# Side-chain edits in a minibinder against the Halovulum protease inhibitor Inh

The target, protease inhibitor Inh from Halovulum, is represented by this sequence: MRAAFLGLCLAVNPALAQVVDPGAFERLSTGRTLSFEQQGLPFGAEQYLPGRRVIWQFADGSCANGIWFPDGPHICFLYDTGGPAQCWLFERRAGNYFARSAGLPPGDPSELRLSGETDGPLACAAPGLGV

The starting design is a 68-residue, four-helix minibinder: MKKLIKKLEKLIEKYGPENFDKAVQEYFKENPGALESLFSEKDKDKRIKSQEDFLESLIKILEKRAKK

The target site centres on strands bearing Arg53, Ile67, Phe69, Leu78 and Cys87. Its loops contribute Gly51, Arg52, Asp80 and the stretch from Gly82 to Ala85. All structures and binding effects described here are computed, not measured. Each variant is made from, and compared with, the best design so far, called the working design. Edited residues always belong to the binder.

## 1. Glu9Tyr and Pro17Asn

Glu9, in helix 1, rests against target Gly51 and Arg53, while Pro17, in helix 2, grazes target Glu26 and Arg52. The predicted verdict is a gain, and both edits enter the working design. Tyr9 lies against target Arg53, Gly66 and Ile67 and hydrogen-bonds to the Gly66 backbone, while Asn17 settles against Arg52. Either residue could be responsible.

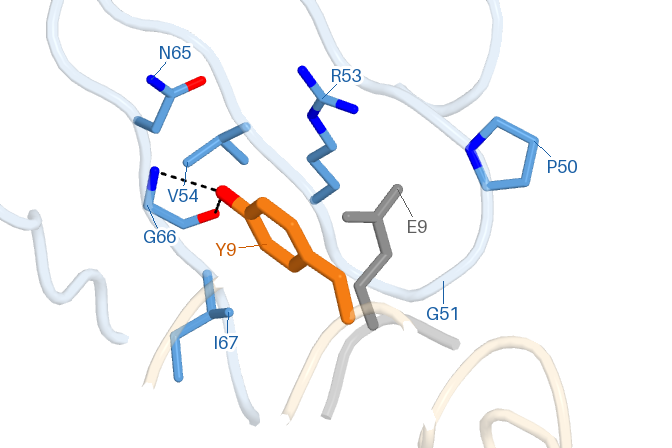
Glu9Tyr near target Arg53, Gly66 and Ile67, with the old side chain gray, the new one orange and target residues blue. These views use one predicted model apiece and draw its polar contacts as dashes; the discussion ignores those that don't recur across predictions.

## 2. Lys2Arg

Lys2, in helix 1, lies against target Asp80 and forms a salt bridge with it. Predicted binding shifts in neither direction, so lysine stays. Arginine preserves the bridge, suggesting that either positive side chain serves.

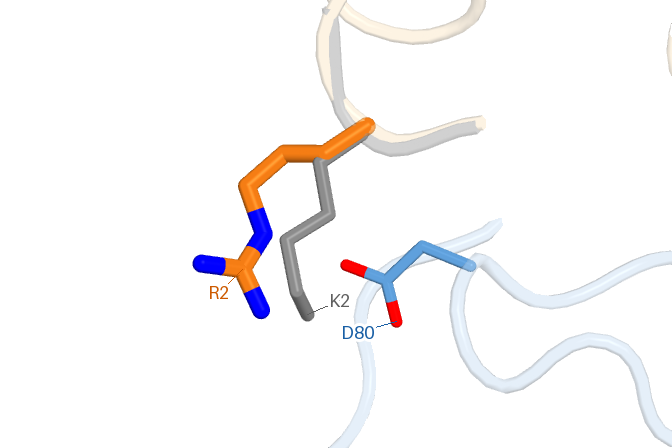
Lys2Arg beside target Asp80.

## 3. Ile12Ser

Ile12, in helix 1, contacts target Gly51. This edit appears to hurt predicted binding and is dropped. Serine adds a hydrogen bond to the Gly51 backbone, but binder Phe20 slips from target Phe69 toward Ile67. Isoleucine's nonpolar bulk may help position the neighbouring side chains.

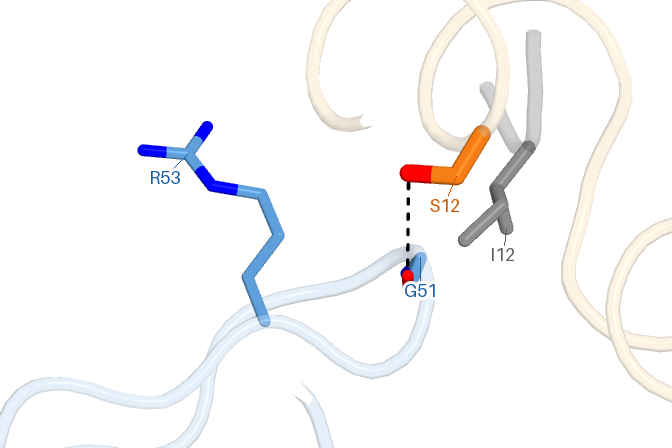
Ile12Ser near target Gly51 and Arg53.

## 4. Asp21Tyr and Leu35Glu

Asp21, in helix 2, forms a salt bridge with target Arg52 and touches Pro70. Leu35, in helix 3, brushes target Asp71. Under these edits, predicted affinity moves downward, and neither is kept. Tyr21 retains Pro70 but loses the bridge, while Glu35 brings a negative charge close to Asp71. Both changes plausibly worsen the electrostatic match.

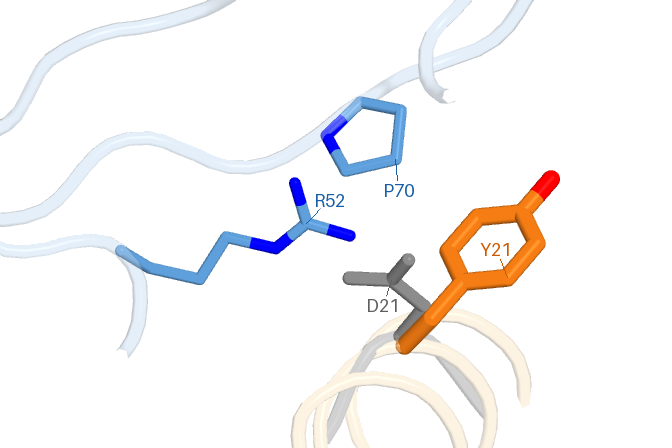
Asp21Tyr near target Arg52 and Pro70.

## 5. Leu38Phe and Phe39His

In helix 3, Leu38 makes a backbone-to-backbone hydrogen bond with target Ala85, and Phe39 contacts target Cys76, Ala85 and Cys87. The computed verdict is neutral, leaving the working design unchanged. The backbone bond survives, His39 keeps only Ala85, and binder Leu35 gains contact with target Phe69 and Asp71. These losses and gains may offset each other.

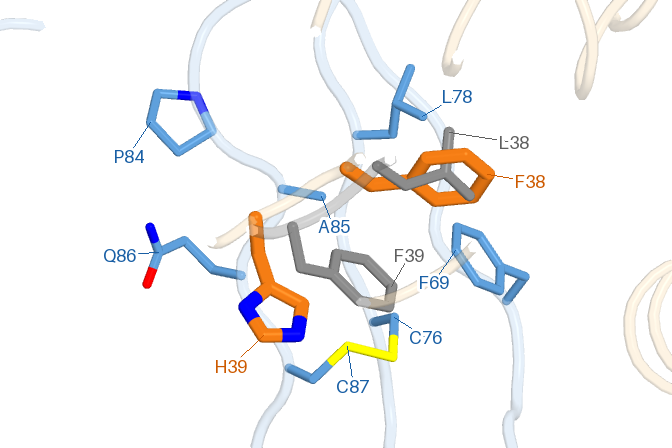
Leu38Phe and Phe39His near target Cys76, Ala85 and Cys87.

## 6. Leu38Met

Here Leu38, the backbone partner of target Ala85, changes alone. Modelled binding goes neither up nor down, and leucine remains. Methionine keeps the hydrogen bond, as phenylalanine does, probably because a main-chain interaction can accommodate several large nonpolar side chains.

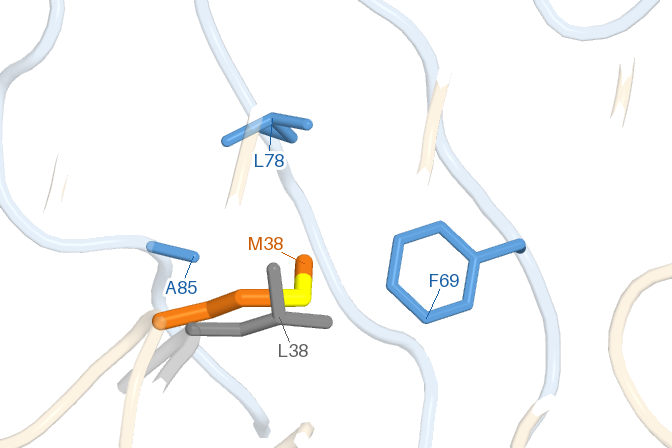
Leu38Met near target Phe69, Leu78 and Ala85.

## 7. Gln51Arg

Binder Gln51, in helix 4, rests on target Leu78 and hydrogen-bonds to the Gly83 backbone. The edit seems to weaken predicted binding and is set aside. Arginine keeps both interactions and reaches target Gly82, but binder Arg47 loses contact with Gly83, and binder Ile48 with Gly82. The longer, charged side chain may displace its neighbours from this loop.

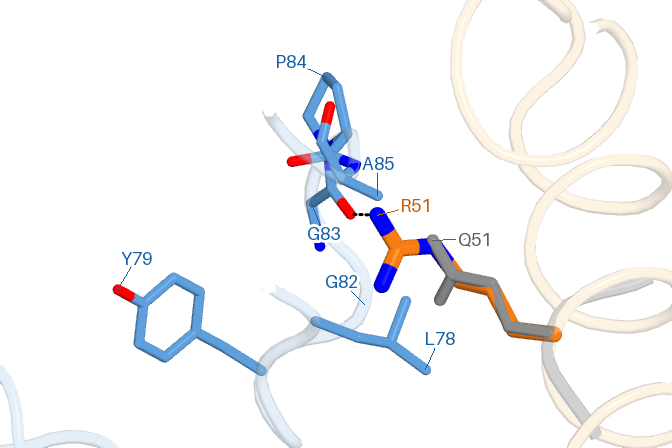
Gln51Arg near target Leu78, Gly82 and Gly83.

## 8. Ile5Val and Leu8Ala

In helix 1, Ile5 touches target Asp80 and Leu8 touches target Ile67. With both shortened, computed affinity falls, so the originals stay. Val5 still reaches Asp80, whereas Ala8 has no consistent target partner. Lost nonpolar packing is a likely cause, though neither edit is tested alone.

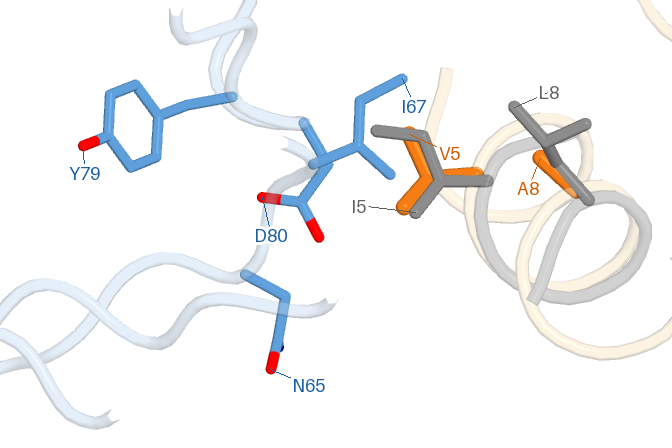
Ile5Val and Leu8Ala near target Ile67 and Asp80.

## 9. Asn17Gln and Phe54Val

Asn17 lies against target Arg52, and Phe54, in helix 4, spans target Phe69 and Leu78. The predicted verdict is a loss, and the pair is discarded. Gln17 adds hydrogen bonds to target Glu26 and the Gly51 backbone, but binder Val54 no longer engages the target. Uncovering the hydrophobic patch may outweigh the new bonds, although the effects cannot be separated.

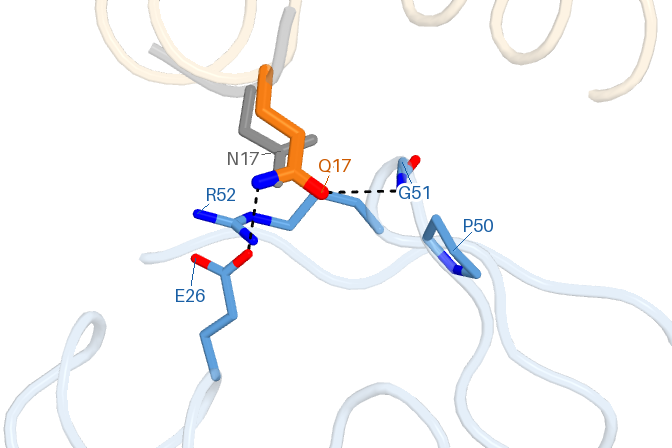
Asn17Gln near target Glu26, Gly51 and Arg52.

## 10. Phe39Gln

The ring of Phe39 sits against target Cys76, Ala85 and Cys87. The direction of predicted binding is upward, and Gln39 joins the working design. Glutamine keeps Ala85 and Cys87, while binder Leu35 gains target Phe69 and Asp71. A slimmer polar side chain may fit this spot more easily. However, Leu35 gains the same contacts in the neutral variants 5 and 6, so they do not explain the improvement.

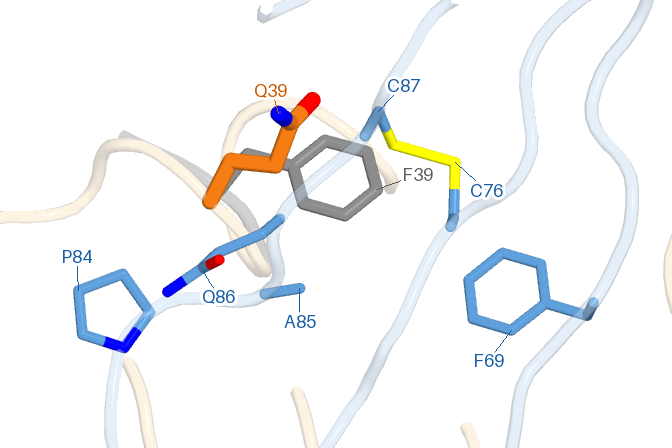
Phe39Gln near target Cys76, Ala85 and Cys87.

## 11. Leu8Phe and Tyr9Gln

Leu8 now only skims target Ile67. Tyr9 covers target Arg53, Gly66 and Ile67 and bonds to the Gly66 backbone. Together the edits appear to hurt predicted binding severely, and neither is retained. Phe8 presses against Ile67, while Gln9 keeps Arg53 and the hydrogen bond but loses its other packing. These modest contact changes do not account for so large a drop.

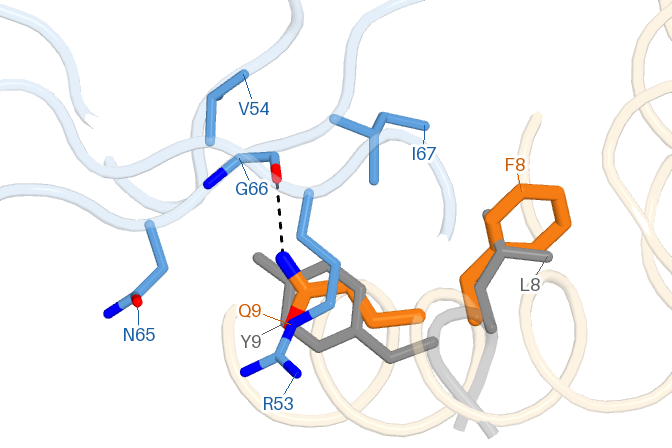
Leu8Phe and Tyr9Gln near target Arg53, Gly66 and Ile67.

## 12. Tyr9Trp and Gln51Asn

Tyr9 lies across target Arg53, Gly66 and Ile67. Binder Gln51 contacts target Leu78 and Gly82 and bonds to the Gly83 backbone. Under this pair, predicted affinity barely moves, and the working design stands. Trp9 extends to target Asn65, Asn51 lets go of Gly82, and both keep their hydrogen bonds. Each edit may be tolerated, or their effects may cancel.

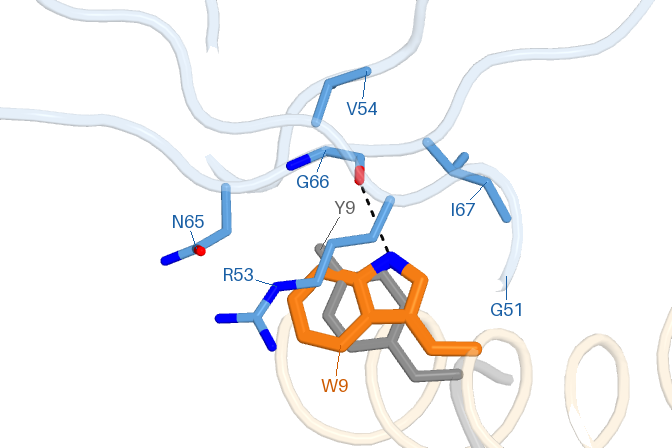
Tyr9Trp near target Arg53, Asn65, Gly66 and Ile67.

## 13. Leu38Gly and Ile48Gln

Leu38 holds the backbone bond to target Ala85, and Ile48, in helix 4, leans on target Gly82. The modelled verdict is a loss, so both are left as they were. Gly38 loses the bond, Gln48 scarcely reaches Gly82, and binder Leu35 leaves target Asp71 and Cys87. Glycine's flexibility may loosen helix 3, though the edit at position 48 could also contribute.

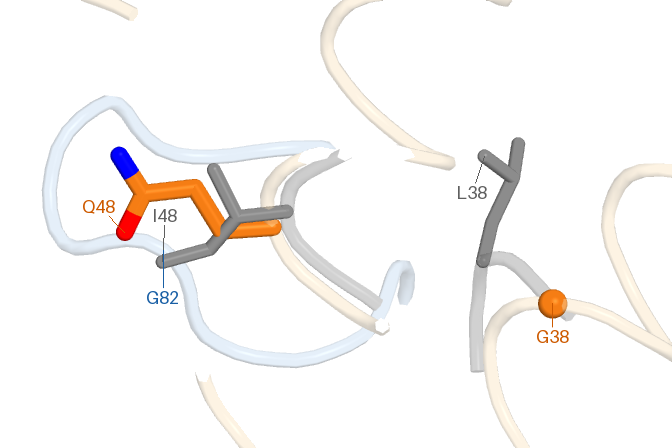
Leu38Gly and Ile48Gln with target Gly82, the old binder superimposed on the new pose.

## 14. Tyr9Gln

Tyr9, the partner of target Arg53, Gly66 and Ile67, now changes alone. Predicted binding shows no clear direction, and tyrosine stays. Gln9 keeps Arg53, Ile67 and the bond to the Gly66 backbone, so a ring seems unnecessary. The large loss in variant 11 therefore points to Phe8, alone or in combination with Gln9.

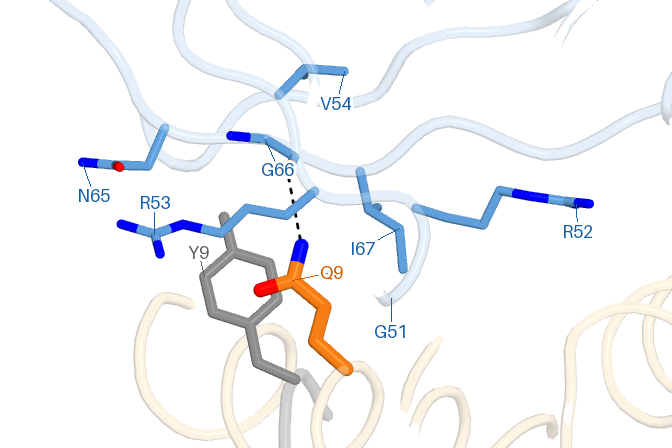
Tyr9Gln near target Arg53, Gly66 and Ile67.

## 15. Lys2Arg

Lys2 still pairs with target Asp80, and this edit recurs in a design that now carries Gln39. It seems neutral for predicted binding and is not adopted. The salt bridge again survives, suggesting that arginine offers nothing beyond lysine here.

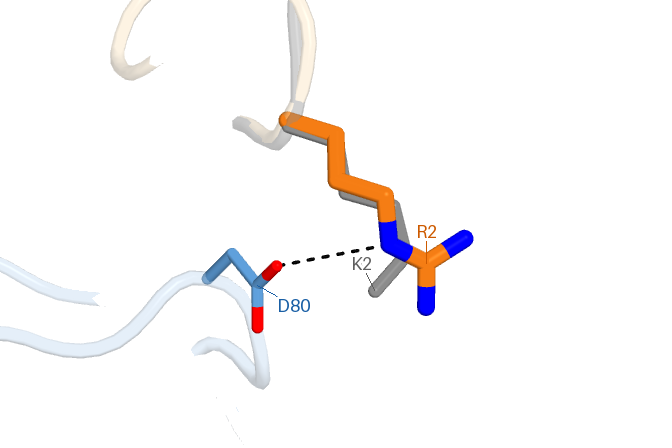
Lys2Arg next to target Asp80.

## 16. Leu35Tyr and Arg47Leu

Leu35 contacts target Phe69, Asp71 and Cys87. Arg47, in helix 4, bonds to the backbone of target Gly82 and rests on Pro84. With these edits, expected affinity declines, and both are dropped. Tyr35 gains a hydrogen bond to target His74 but leaves Phe69. Leu47 keeps Pro84, but its side chain cannot hydrogen-bond to Gly82. Either lost interaction could underlie the decline.

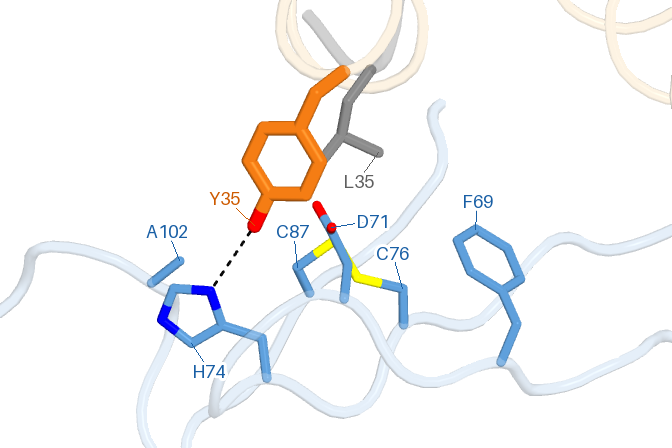
Leu35Tyr near target Phe69, Asp71, His74 and Cys87.

## 17. Tyr9Glu

This edit restores the starting residue in place of Tyr9, which contacts target Arg53 and Ile67 and bonds to Gly66. The predicted verdict is neutral, so tyrosine remains. Glu9 returns to target Gly51 and Arg53 without the hydrogen bond, while binder Ile5 and Leu8 take up Gly66 and Ile67. This tolerance hints that Asn17 matters more than Tyr9 in variant 1, although the design has since acquired Gln39.

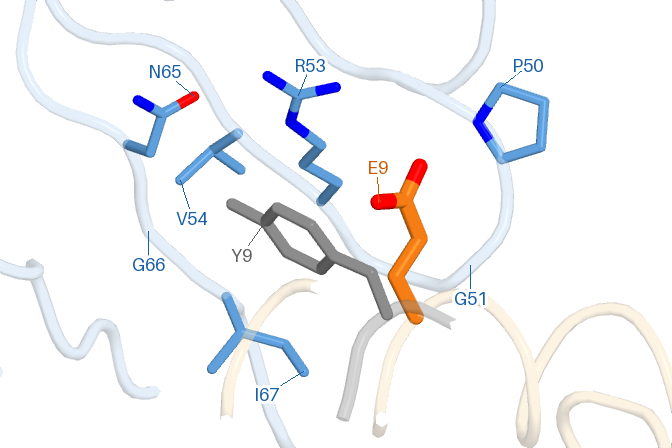
Tyr9Glu near target Gly51, Arg53, Gly66 and Ile67.

## 18. Phe20Val

Phe20, in helix 2, reaches both Arg52 and Phe69 of the target. Computed binding heads downward, and phenylalanine is kept. Val20 makes no lasting target contact, probably because it is too short to replace a flat ring lying against an arginine and another aromatic residue.

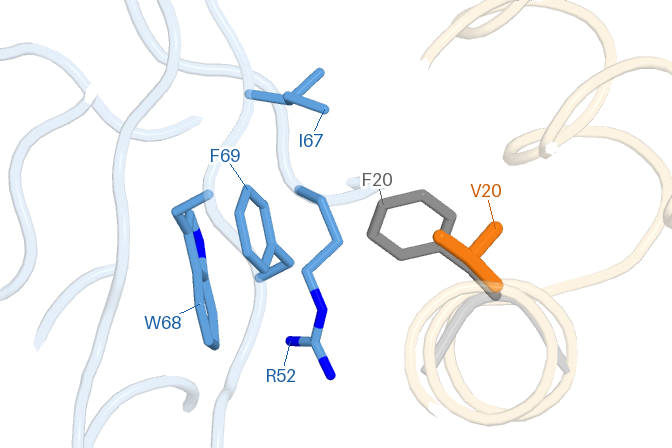
Phe20Val near target Arg52 and Phe69.

## 19. Leu8Tyr

Leu8 makes only glancing contact with target Ile67. The edit appears to harm predicted binding and is not carried forward. Tyr8 meets Ile67 and bonds to the target Gly51 backbone, but binder Tyr9 shifts off Ile67 and binder Asn17 leaves target Arg52. Taken with variant 11, this suggests that a ring at position 8 is a poor fit, even when it adds contacts.

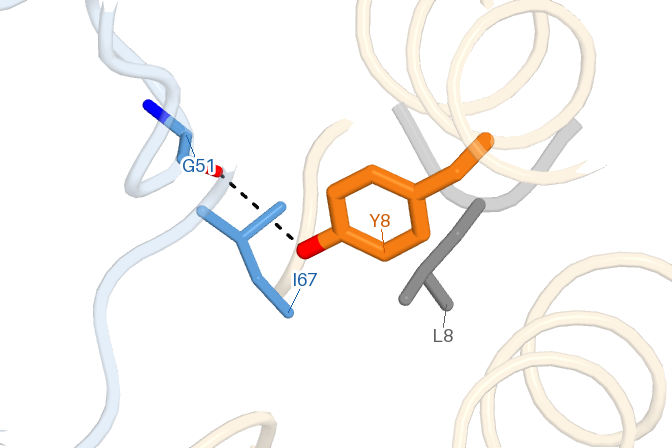
Leu8Tyr near target Gly51 and Ile67.

## The final design and what the target favors

The best design overall is variant 10, which carries Glu9Tyr, Pro17Asn and Phe39Gln: MKKLIKKLYKLIEKYGNENFDKAVQEYFKENPGALESLQSEKDKDKRIKSQEDFLESLIKILEKRAKK

It is predicted to bind better than the starting design, and its interface is modelled with confidence.

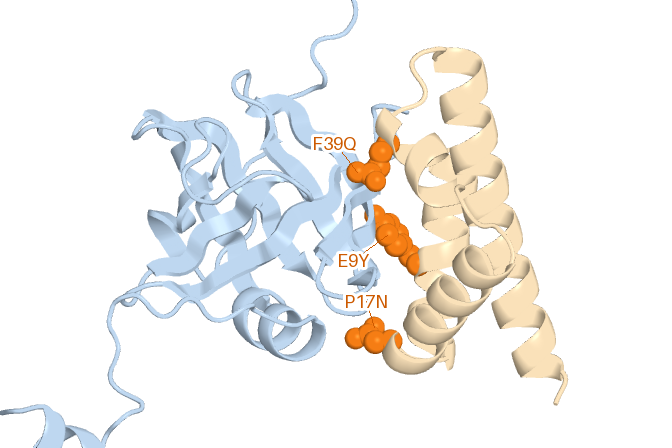
The final complex, with the target pale blue, the binder pale orange and side chains that differ from the start as orange spheres.

The predictions favor nonpolar cover over target Phe69 and Leu78, supplied chiefly by binder Phe20, Leu35 and Phe54. Shrinking Phe20 is unfavorable on its own, while the evidence for the other two comes from paired edits. In helix 1, they favor medium-sized aliphatic residues, Leu8 and Ile12, over small residues or a ring at position 8.

Around this core, the favored designs pair binder Lys2 or Arg2 with target Asp80, and binder Asp21 with target Arg52. Binder Asn17 also lies against Arg52 and, in the final model, bonds to target Glu26. The target's Gly82 to Ala85 loop offers backbone hydrogen bonds, met by binder Arg47, Gln51 and the main chain at position 38, where leucine, methionine or phenylalanine serves. Glutamine is preferred to phenylalanine at binder position 39, whereas position 9 accepts tyrosine, glutamine, glutamate and probably tryptophan.

The predictions argue against arginine at binder position 51 and, less directly, against glycine at position 38 or a negative charge beside target Asp71. Above all, they disfavor trading established packing for an extra hydrogen bond.